Target, a DUF6883 domain-containing protein from Pseudomonadota: MMPLQAVGMGHRPSAIYLPECDRLHIERAKIVDYLLSDGNGRGKAGFFRRLGFHSDRWEELADALRHQASSNPVCSQFDSPYGTRYVVEGSLLSPDGRWPPARIATVWLLESATSQRPRLITAFPA

Starting binder, a nanobody (VHH): EVQLVESGGGLVQPGGSLTLSCAASGFSFRFWYMAWYRQAPGKKRELVAGISSEDDTTYMDSVKGRFTISRDNAKNSVYLQMNSLRAEDTAVYYCARHYSGGGGVIYGVASWGQGTLVTVSS

The two are predicted to dock like this:
């Protein structure tokens, strides 16, 4: 006898979210020295700065990236001997208050051997 | 919304050339890793060539020296110049955009085109 109630007549999103998404790890250097750095980001720094993010308040971008990643489902997952990479696409809330919010992709690594917190690898406009 | 539209496929003699084009829209093209894949009947889809947002390129071994991938960010387009075509290049060719990390590292495919058929036959 199987359960009669599948959730809804419509589709449940078969959404998978980042594991431990309330503990996402973002290194300060990833923000300051990569995403907001003109030399390393190939135009990414300009993109984030136009949204109102600044390196002297790097935690604002870090918090926005964590919110983006925890509020949206994983859209791609990549297993390897080093761990699992997760991609999350979705809106980035930004200090400039724009509507609709800019869309970005974020990439996270959960290392297989030791880490219990996904770590930000990169982010870019979607 | 996101669209990848391939063109330029057709019938060509061995040793001939074709240029494939992929017109992209609905996303921030210049920041994305772009790729061409191909799939022959009964075979798995395989990566033929890729080009990063920084214009770094990679090729499968069997096409090196014959195929050239390029991009034009002003036109939101990626191209595959195919020279010295062989019968084994016969396949449906797909444009793809990839999630990627720095240094040309790629992850999953975010979007596929509909494909364009290339037939190399005498």
């Amino acid at each position: 006898m199987m359960p009669l109630q599948a959730v809804g007549m419509g589709h449940r999103p078969s959404a998978i979210y980042l594991p431990e998404c309330d503990r996402l790890h973002i290194e300060r250097a990833k923000i300051v020295d990569y995403l907001l750095s003109d030399g390393n980001g190939r135009g990414k720094a300009g993109f984030f700065r136009r949204l109102g993010f600044h390196s002297d308040r790097w935690e604002e971008l870090a918090d926005a990236l964590r919110h983006q990643a925890s509020s949206n489902p994983v859209c791609s997952q990549f297993d390897s001997p080093y761990g699992t990479r997760y991609v999350v696409e979705g809106s980035l809330l930004s200090p400039d208050g724009r509507w609709p919010p800019a869309r970005i992709a974020t990439v996270w690594l959960l290392e297989s051997a030791t880490s219990q917190r996904p770590r930000l690898i990169t982010a870019f406009p979607a | 919304e996101v669209q990848l539209v391939e063109s330029g496929g057709g019938l060509v003699q061995p040793g001939g050339s074709l240029t494939l084009s992929c017109a992209a829209s609905g996303f921030s093209f210049r920041f994305w890793y772009m790729a061409w894949y191909r799939q022959a009947p009964g075979k798995k889809r395989e990566l033929v060539a890729g080009i990063s947002s920084e214009d770094d390129t990679t090729y499968m071994d069997s096409v090196k020296g014959r195929f050239t991938i390029s991009r034009d960010n002003a036109k939101n387009s990626v191209y595959l110049q195919m020279n010295s075509l062989r019968a084994e290049d016969t396949a449906v060719y797909y444009c793809a955009r990839h999630y990627s990390g720095g240094g040309g590292v790629i992850y999953g495919v975010a979007s596929w085109g509909q494909g364009t058929l290339v037939t190399v036959s005498s």

The site has two parts. One is a strand surface formed by target residues Cys75 to Phe78, Arg85, Val87 and Glu89, which receives Tyr99 and Tyr107 of the binder's CDR3. The other comprises the target's last residues, Phe124 to Ala126, and the nearby Arg42 to Lys44; it meets Ser28, Phe31 and Trp32 of CDR1 and Glu54 of CDR2. Numbering runs sequentially along each chain and follows no antibody scheme.

All structures and outcomes here are computed predictions, not measurements. Each candidate is made from the template, the best design so far, and compared with it.

Trp32Leu gives a poorer predicted binder than the starting design. The tryptophan lies against target Phe124 and Ala126 and hydrogen-bonds to the backbone of Pro125. Leucine is smaller and has no side-chain donor, so it probably cannot fill both roles, although the candidate has no reliable pose to confirm this.

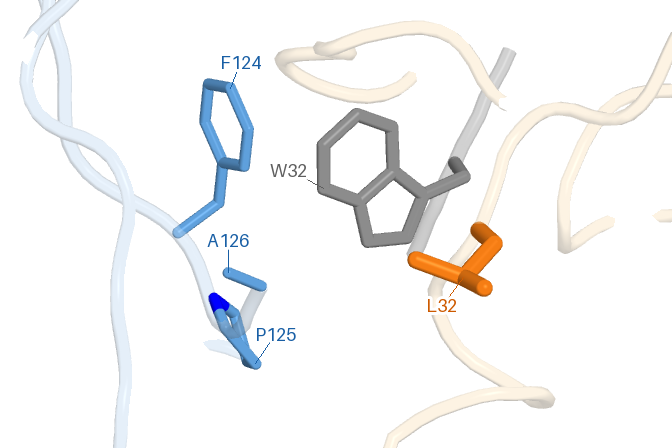
Trp32Leu, with the old side chain in gray, the new one in orange and target Phe124, Pro125 and Ala126 in blue. The close-ups each come from a single predicted structure, whose polar contacts are dashed; only those that persist from model to model count as bonds in the text.

With Tyr99His, in CDR3, the candidate comes out behind in the prediction. Tyr99 rests on target Cys75, Ser76 and Val87 and makes a hydrogen bond to Glu89. The histidine cannot be placed with confidence, but its shorter, more polar side chain may struggle to cover that surface and still reach the carboxylate.

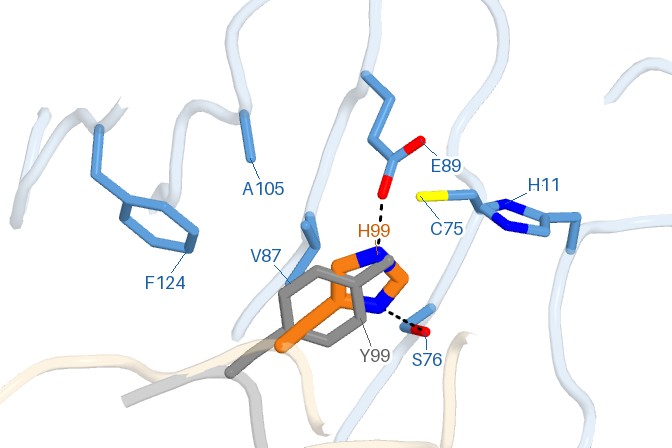
Tyr99His among target residues including Cys75, Ser76, Val87 and Glu89.

The CDR1 pair Phe27Val/Trp32Tyr scores below the template. Phe27 only grazes target Ala126, whereas Trp32 both packs and hydrogen-bonds at the target's terminus. Tyrosine keeps a ring and a donor but arranges them differently, a plausible cause of the loss. The pose is uncertain, however, and either substitution could be responsible.

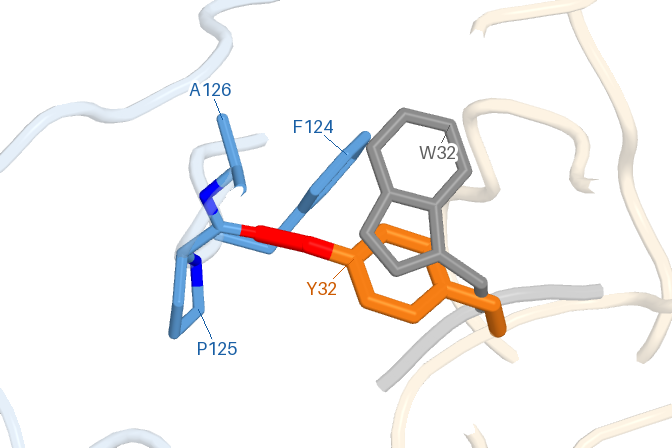
Trp32Tyr beside target Phe124, Pro125 and Ala126.

Phe27Tyr/Phe31Ile is predicted to be damaging. In the template, Phe31 lies across target Gly43, Lys44 and Pro125, linking two stretches of chain, while Phe27 is peripheral. A branched isoleucine may cover these residues less well than a flat ring, but no dependable pose emerges and this candidate does not separate the two effects.

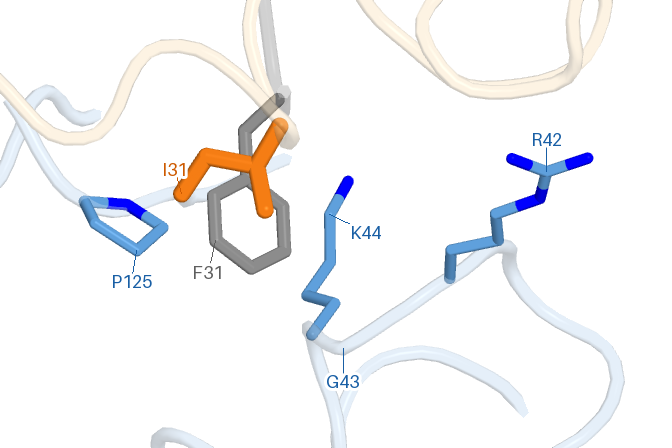
Phe31Ile with target Arg42, Gly43, Lys44 and Pro125.

Combining Arg97Thr/Tyr107Gln in CDR3 yields a poorer predicted binder. Arg97 has only a marginal contact with target Ala126. Binder Tyr107 lies against the target's Phe78, Arg85 and Val107, and hydrogen-bonds to that arginine. Glutamine offers less nonpolar surface to these neighbours, though the unsettled pose and the second substitution leave the cause open.

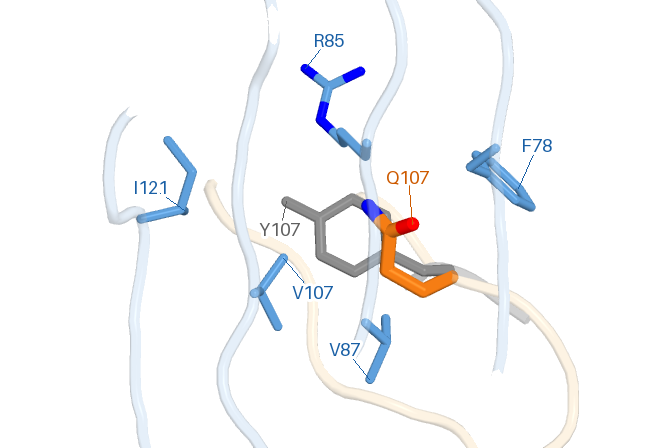
Tyr107Gln, laid onto the earlier design's pose, near target Phe78, Arg85, Val87, Val107 and Ile121.

Tyr99Ile/Tyr107Asn comes out behind the template. It removes both tyrosines from the strand surface, where they hydrogen-bond to target Glu89 and Arg85 respectively. Neither replacement is reliably positioned. Isoleucine's lack of a donor and asparagine's small, polar side chain could each contribute.

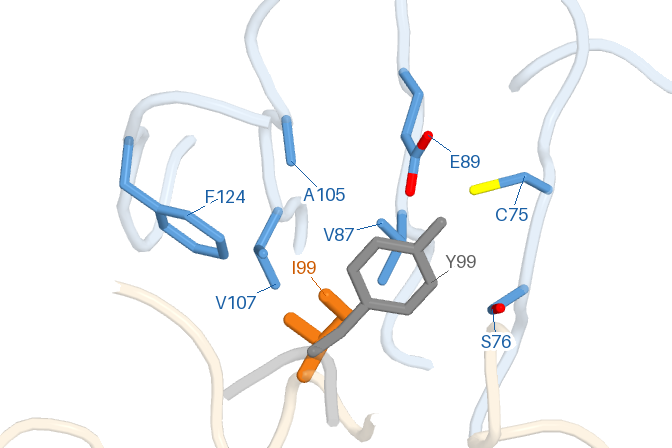
Tyr99Ile and its target surroundings, including Cys75, Ser76, Val87 and Glu89.

Ile106Leu/Tyr107Phe is predicted to be tolerated, scoring about level with the template, and is not carried forward. Ile106 has no consistent target contact, and phenylalanine keeps the ring of Tyr107 without its hydroxyl. This suggests that the hydrogen bond to target Arg85 is worth little, a tentative reading because the pose is unresolved.

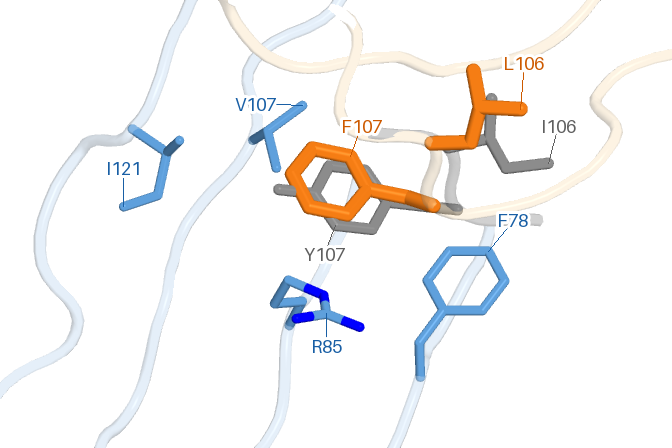
Ile106Leu/Tyr107Phe with target Phe78, Arg85, Val107 and Ile121.

The candidate bearing Ser100Leu/Tyr107Trp scores below the template. Binder Ser100 just brushes target Val107, Thr122 and Phe124, and Tyr107 already lies against Phe78 and Arg85. Both substitutions add bulk, so crowding is possible at either position, but there is no trustworthy geometry in which to locate it.

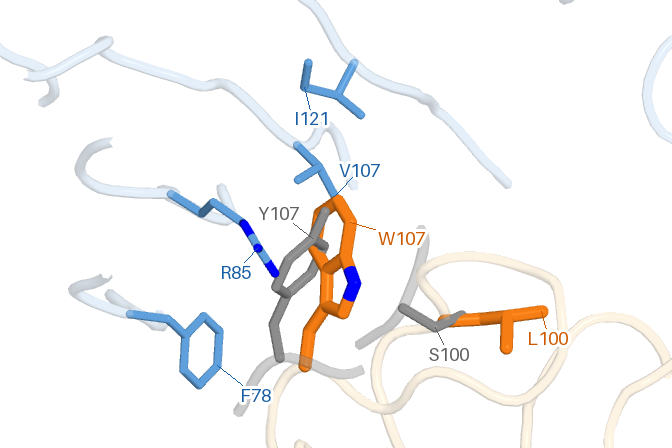
Ser100Leu/Tyr107Trp near target Phe78, Arg85, Val107 and Ile121.

Glu54Asp, in CDR2, leaves predicted binding essentially unchanged, and the template keeps its glutamate. Glu54 leans on target Arg42; the shorter aspartate preserves this contact and adds a salt bridge. Charged groups must shed water to pair, which may be why the new bridge brings no net benefit.

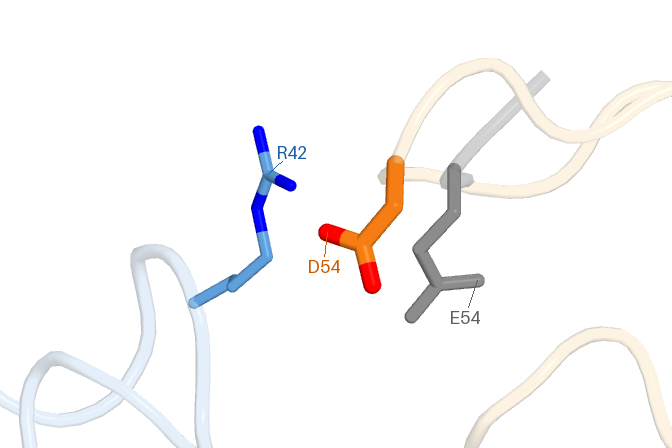
Glu54Asp next to target Arg42.

Tyr107Val gives a far better predicted binder and becomes the template. The valine gives up the hydrogen bond to target Arg85 and the packing against the target's own Val107. It still lies against Phe78 and Arg85, and now also meets Ser76, Gln77 and Val87. Elsewhere in the loop, binder Ser100 settles onto target Phe124 and binder Val105 onto Arg85. A compact, nonpolar side chain apparently lets CDR3 seat more closely, which would fit the absence of any gain among the candidates with aromatic or amide replacements here.

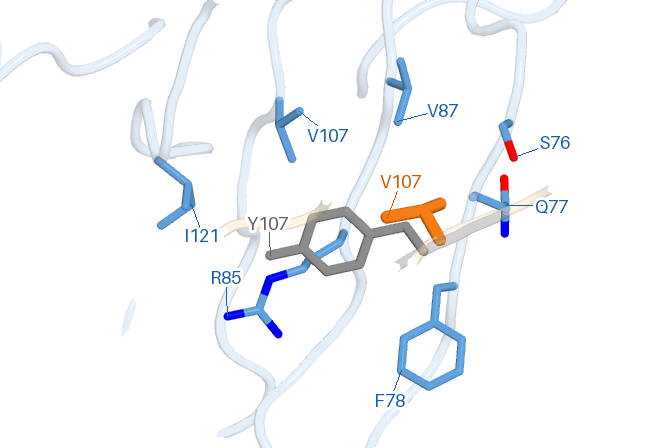
Tyr107Val among target residues including Ser76, Gln77, Phe78, Arg85 and Val87.

On this new template, Tyr99Met is predicted to be severely damaging. The tyrosine now touches target Ala105 as well as Cys75, Ser76 and Val87, and retains its bond to Glu89. Methionine finds no well-defined placement. It is flexible and lacks a hydroxyl, so the result suggests that hydrophobicity alone is insufficient here.

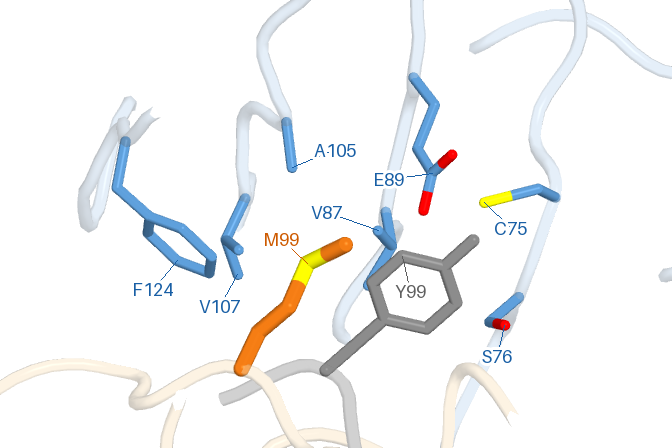
Tyr99Met with target residues including Cys75, Ser76, Val87, Glu89 and Ala105.

Phe27Tyr/Ser53Asp comes out ahead in the prediction, and both substitutions are carried forward. Tyr27 skims target Ala126 much as phenylalanine does. Asp53 makes a glancing contact with target Arg42, where serine has no steady partner, and binder Tyr99 loses its packing against Ala105. An added negative charge near target Arg42 and Lys44 could help, but these small shifts do not clearly explain the gain, and neither substitution can be credited alone.

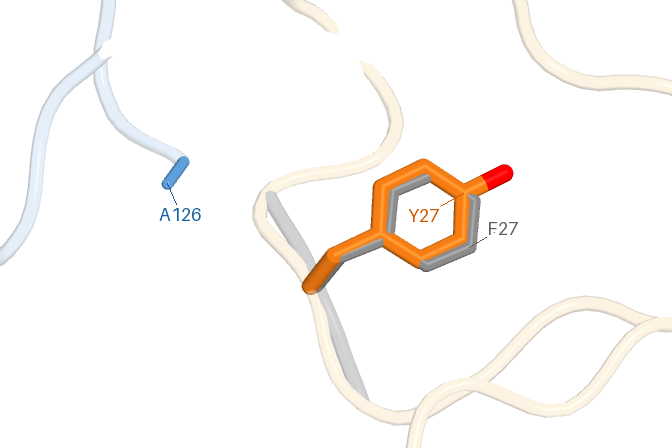
Phe27Tyr beside target Ala126, with the old binder laid onto the new pose.

Ile106Pro scores far above the template and takes its place. Isoleucine lightly touches target Phe78, and proline makes no stable target contact at all. The differences lie in its neighbours: binder Gly108 gains a backbone hydrogen bond to target Ser76, while binder Val105 and Val107 cease to pack against Phe78. Proline restricts the backbone, so it may act by holding CDR3 in a shape suited to the strand surface.

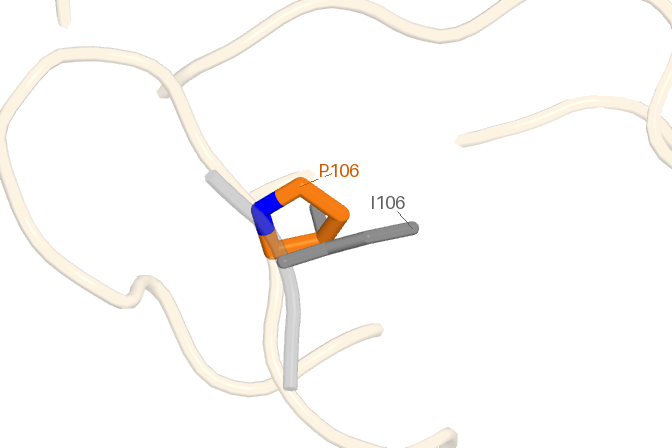
Ile106Pro, with no target residue close enough to be drawn.

Introducing Arg30Trp into CDR1 makes a poorer predicted binder. In the current template, Arg30 hydrogen-bonds to the backbone of target Arg42, a residue that tryptophan scarcely reaches. Binder Ser28 also loses its hydrogen bonds to the backbone of target Ala126, suggesting that the bulky ring disturbs the seating of the wider loop.

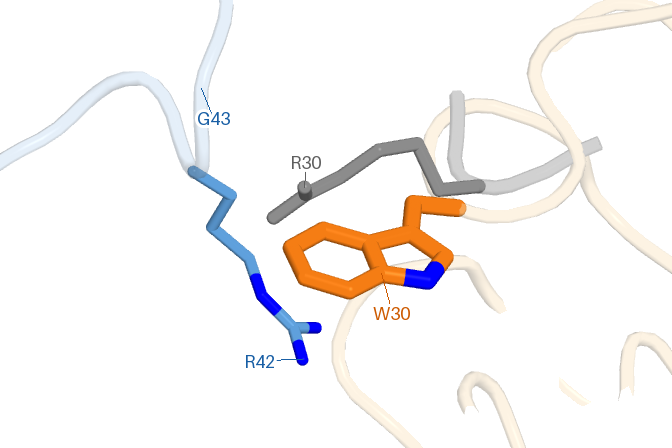
Arg30Trp near target Arg42 and Gly43.

With Gly108Arg, the candidate falls far behind in the prediction. Glycine supplies the backbone hydrogen bond to target Ser76, and the arginine variant has no dependable pose. So close an approach may leave little room for a side chain, or may need backbone angles that glycine adopts most easily.

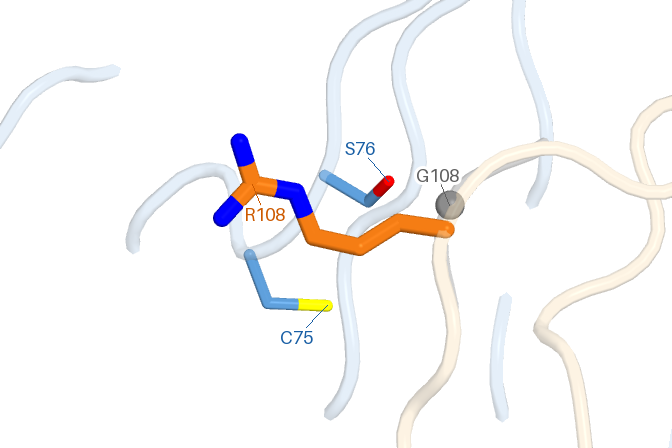
Gly108Arg beside target Cys75 and Ser76.

Trp32Met is a far poorer predicted binder than the template. The packing against target Phe124 and Ala126 and the bond to Pro125 disappear, and methionine forms no lasting contact in their place. Binder Ser28 loses its backbone-to-backbone bond with Ala126, Tyr99 touches target Glu89 without hydrogen-bonding, and binder Val107 returns to Phe78. Together with the leucine result, this suggests that the indole helps position the whole binder.

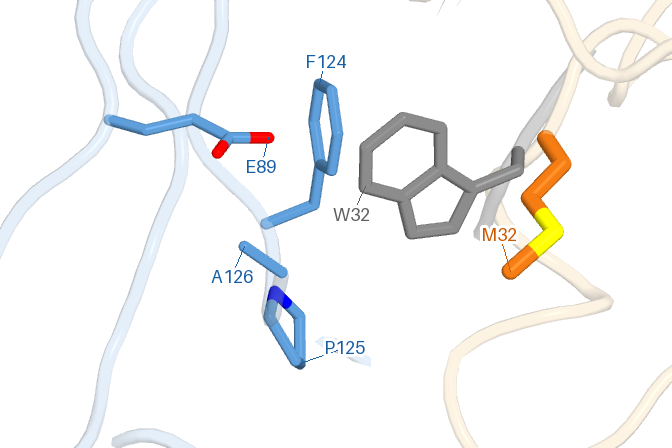
Trp32Met with target Glu89, Phe124, Pro125 and Ala126.

The substitution Tyr99Trp is predicted to be damaging. Tryptophan keeps the tyrosine's packing partners and adds target Phe78, as does binder Val107, but it hydrogen-bonds to Ser76 instead of Glu89. Binder Arg30 and Gly101 lose their hydrogen bonds to target Arg42 and Arg85, and Phe31 leaves target Phe124. The larger ring seems to gain local contact at the expense of the Glu89 bond and the fit elsewhere.

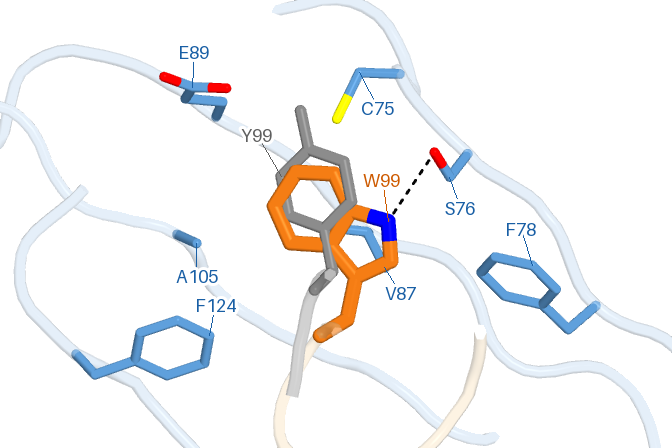
Tyr99Trp among target residues including Ser76, Phe78, Val87 and Glu89.

Val107Tyr, which restores the starting residue, scores far below the template. Both side chains meet target Ser76, Gln77 and Val87. Tyrosine trades the packing against Arg85 for Phe78 and adds hydrogen bonds to the backbone of Gln77 and Phe78. These bonds evidently do not compensate, which supports the inference that a compact fit matters more at this position.

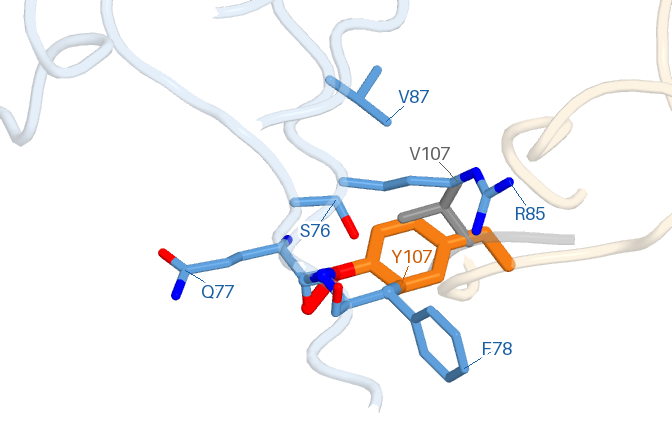
Val107Tyr with target Ser76, Gln77, Phe78, Arg85 and Val87.

The best design overall carries Phe27Tyr/Ser53Asp/Ile106Pro/Tyr107Val. It is a far better predicted binder than the start, and its interface is modelled with confidence.

Its sequence is: EVQLVESGGGLVQPGGSLTLSCAASGYSFRFWYMAWYRQAPGKKRELVAGISDEDDTTYMDSVKGRFTISRDNAKNSVYLQMNSLRAEDTAVYYCARHYSGGGGVPVGVASWGQGTLVTVSS

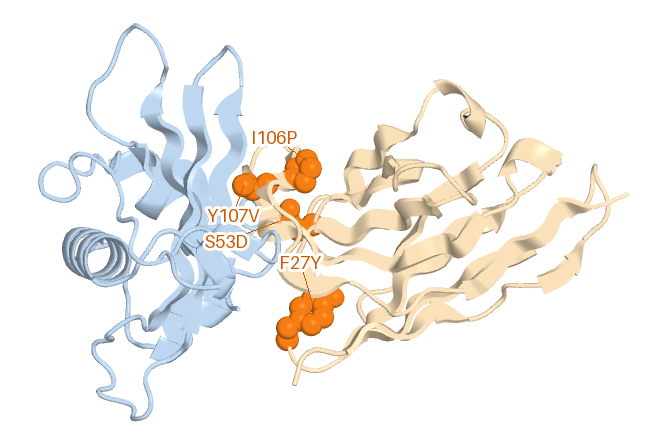
The whole final complex, with the target in pale blue, the binder in pale orange and the side chains that differ from the start as orange spheres.

The predictions favor a binder with an aromatic anchor in each part of the site. At the target's terminus this is Trp32, which combines a broad ring with a donor for the Pro125 backbone, supported by Phe31 and the hydrogen bonds of Ser28. On the strands it is Tyr99, which covers Cys75, Ser76, Val87 and Ala105 while reaching Glu89. Every candidate that replaces either anchor comes out behind.

In the rest of CDR3, they favor compact residues and a suitable backbone shape: proline at 106, a small, nonpolar valine at 107, and glycine at 108, whose backbone bonds to target Ser76 as that of Gly101 does to Arg85. Near target Arg42 and Lys44, polar residues appear to suit. Binder Arg30 bonds to the target backbone, either acid serves at 54, and Asp53 forms a salt bridge with Lys44 in the final model, although its separate contribution is untested.

They disfavor aliphatic substitutes for the anchors, histidine or tryptophan at 99, and bulky replacements such as tryptophan at 30, tyrosine at 107 or arginine at 108. On this target, an added hydrogen bond or salt bridge does not by itself improve predicted binding, and the fit of the surrounding loop appears to matter more.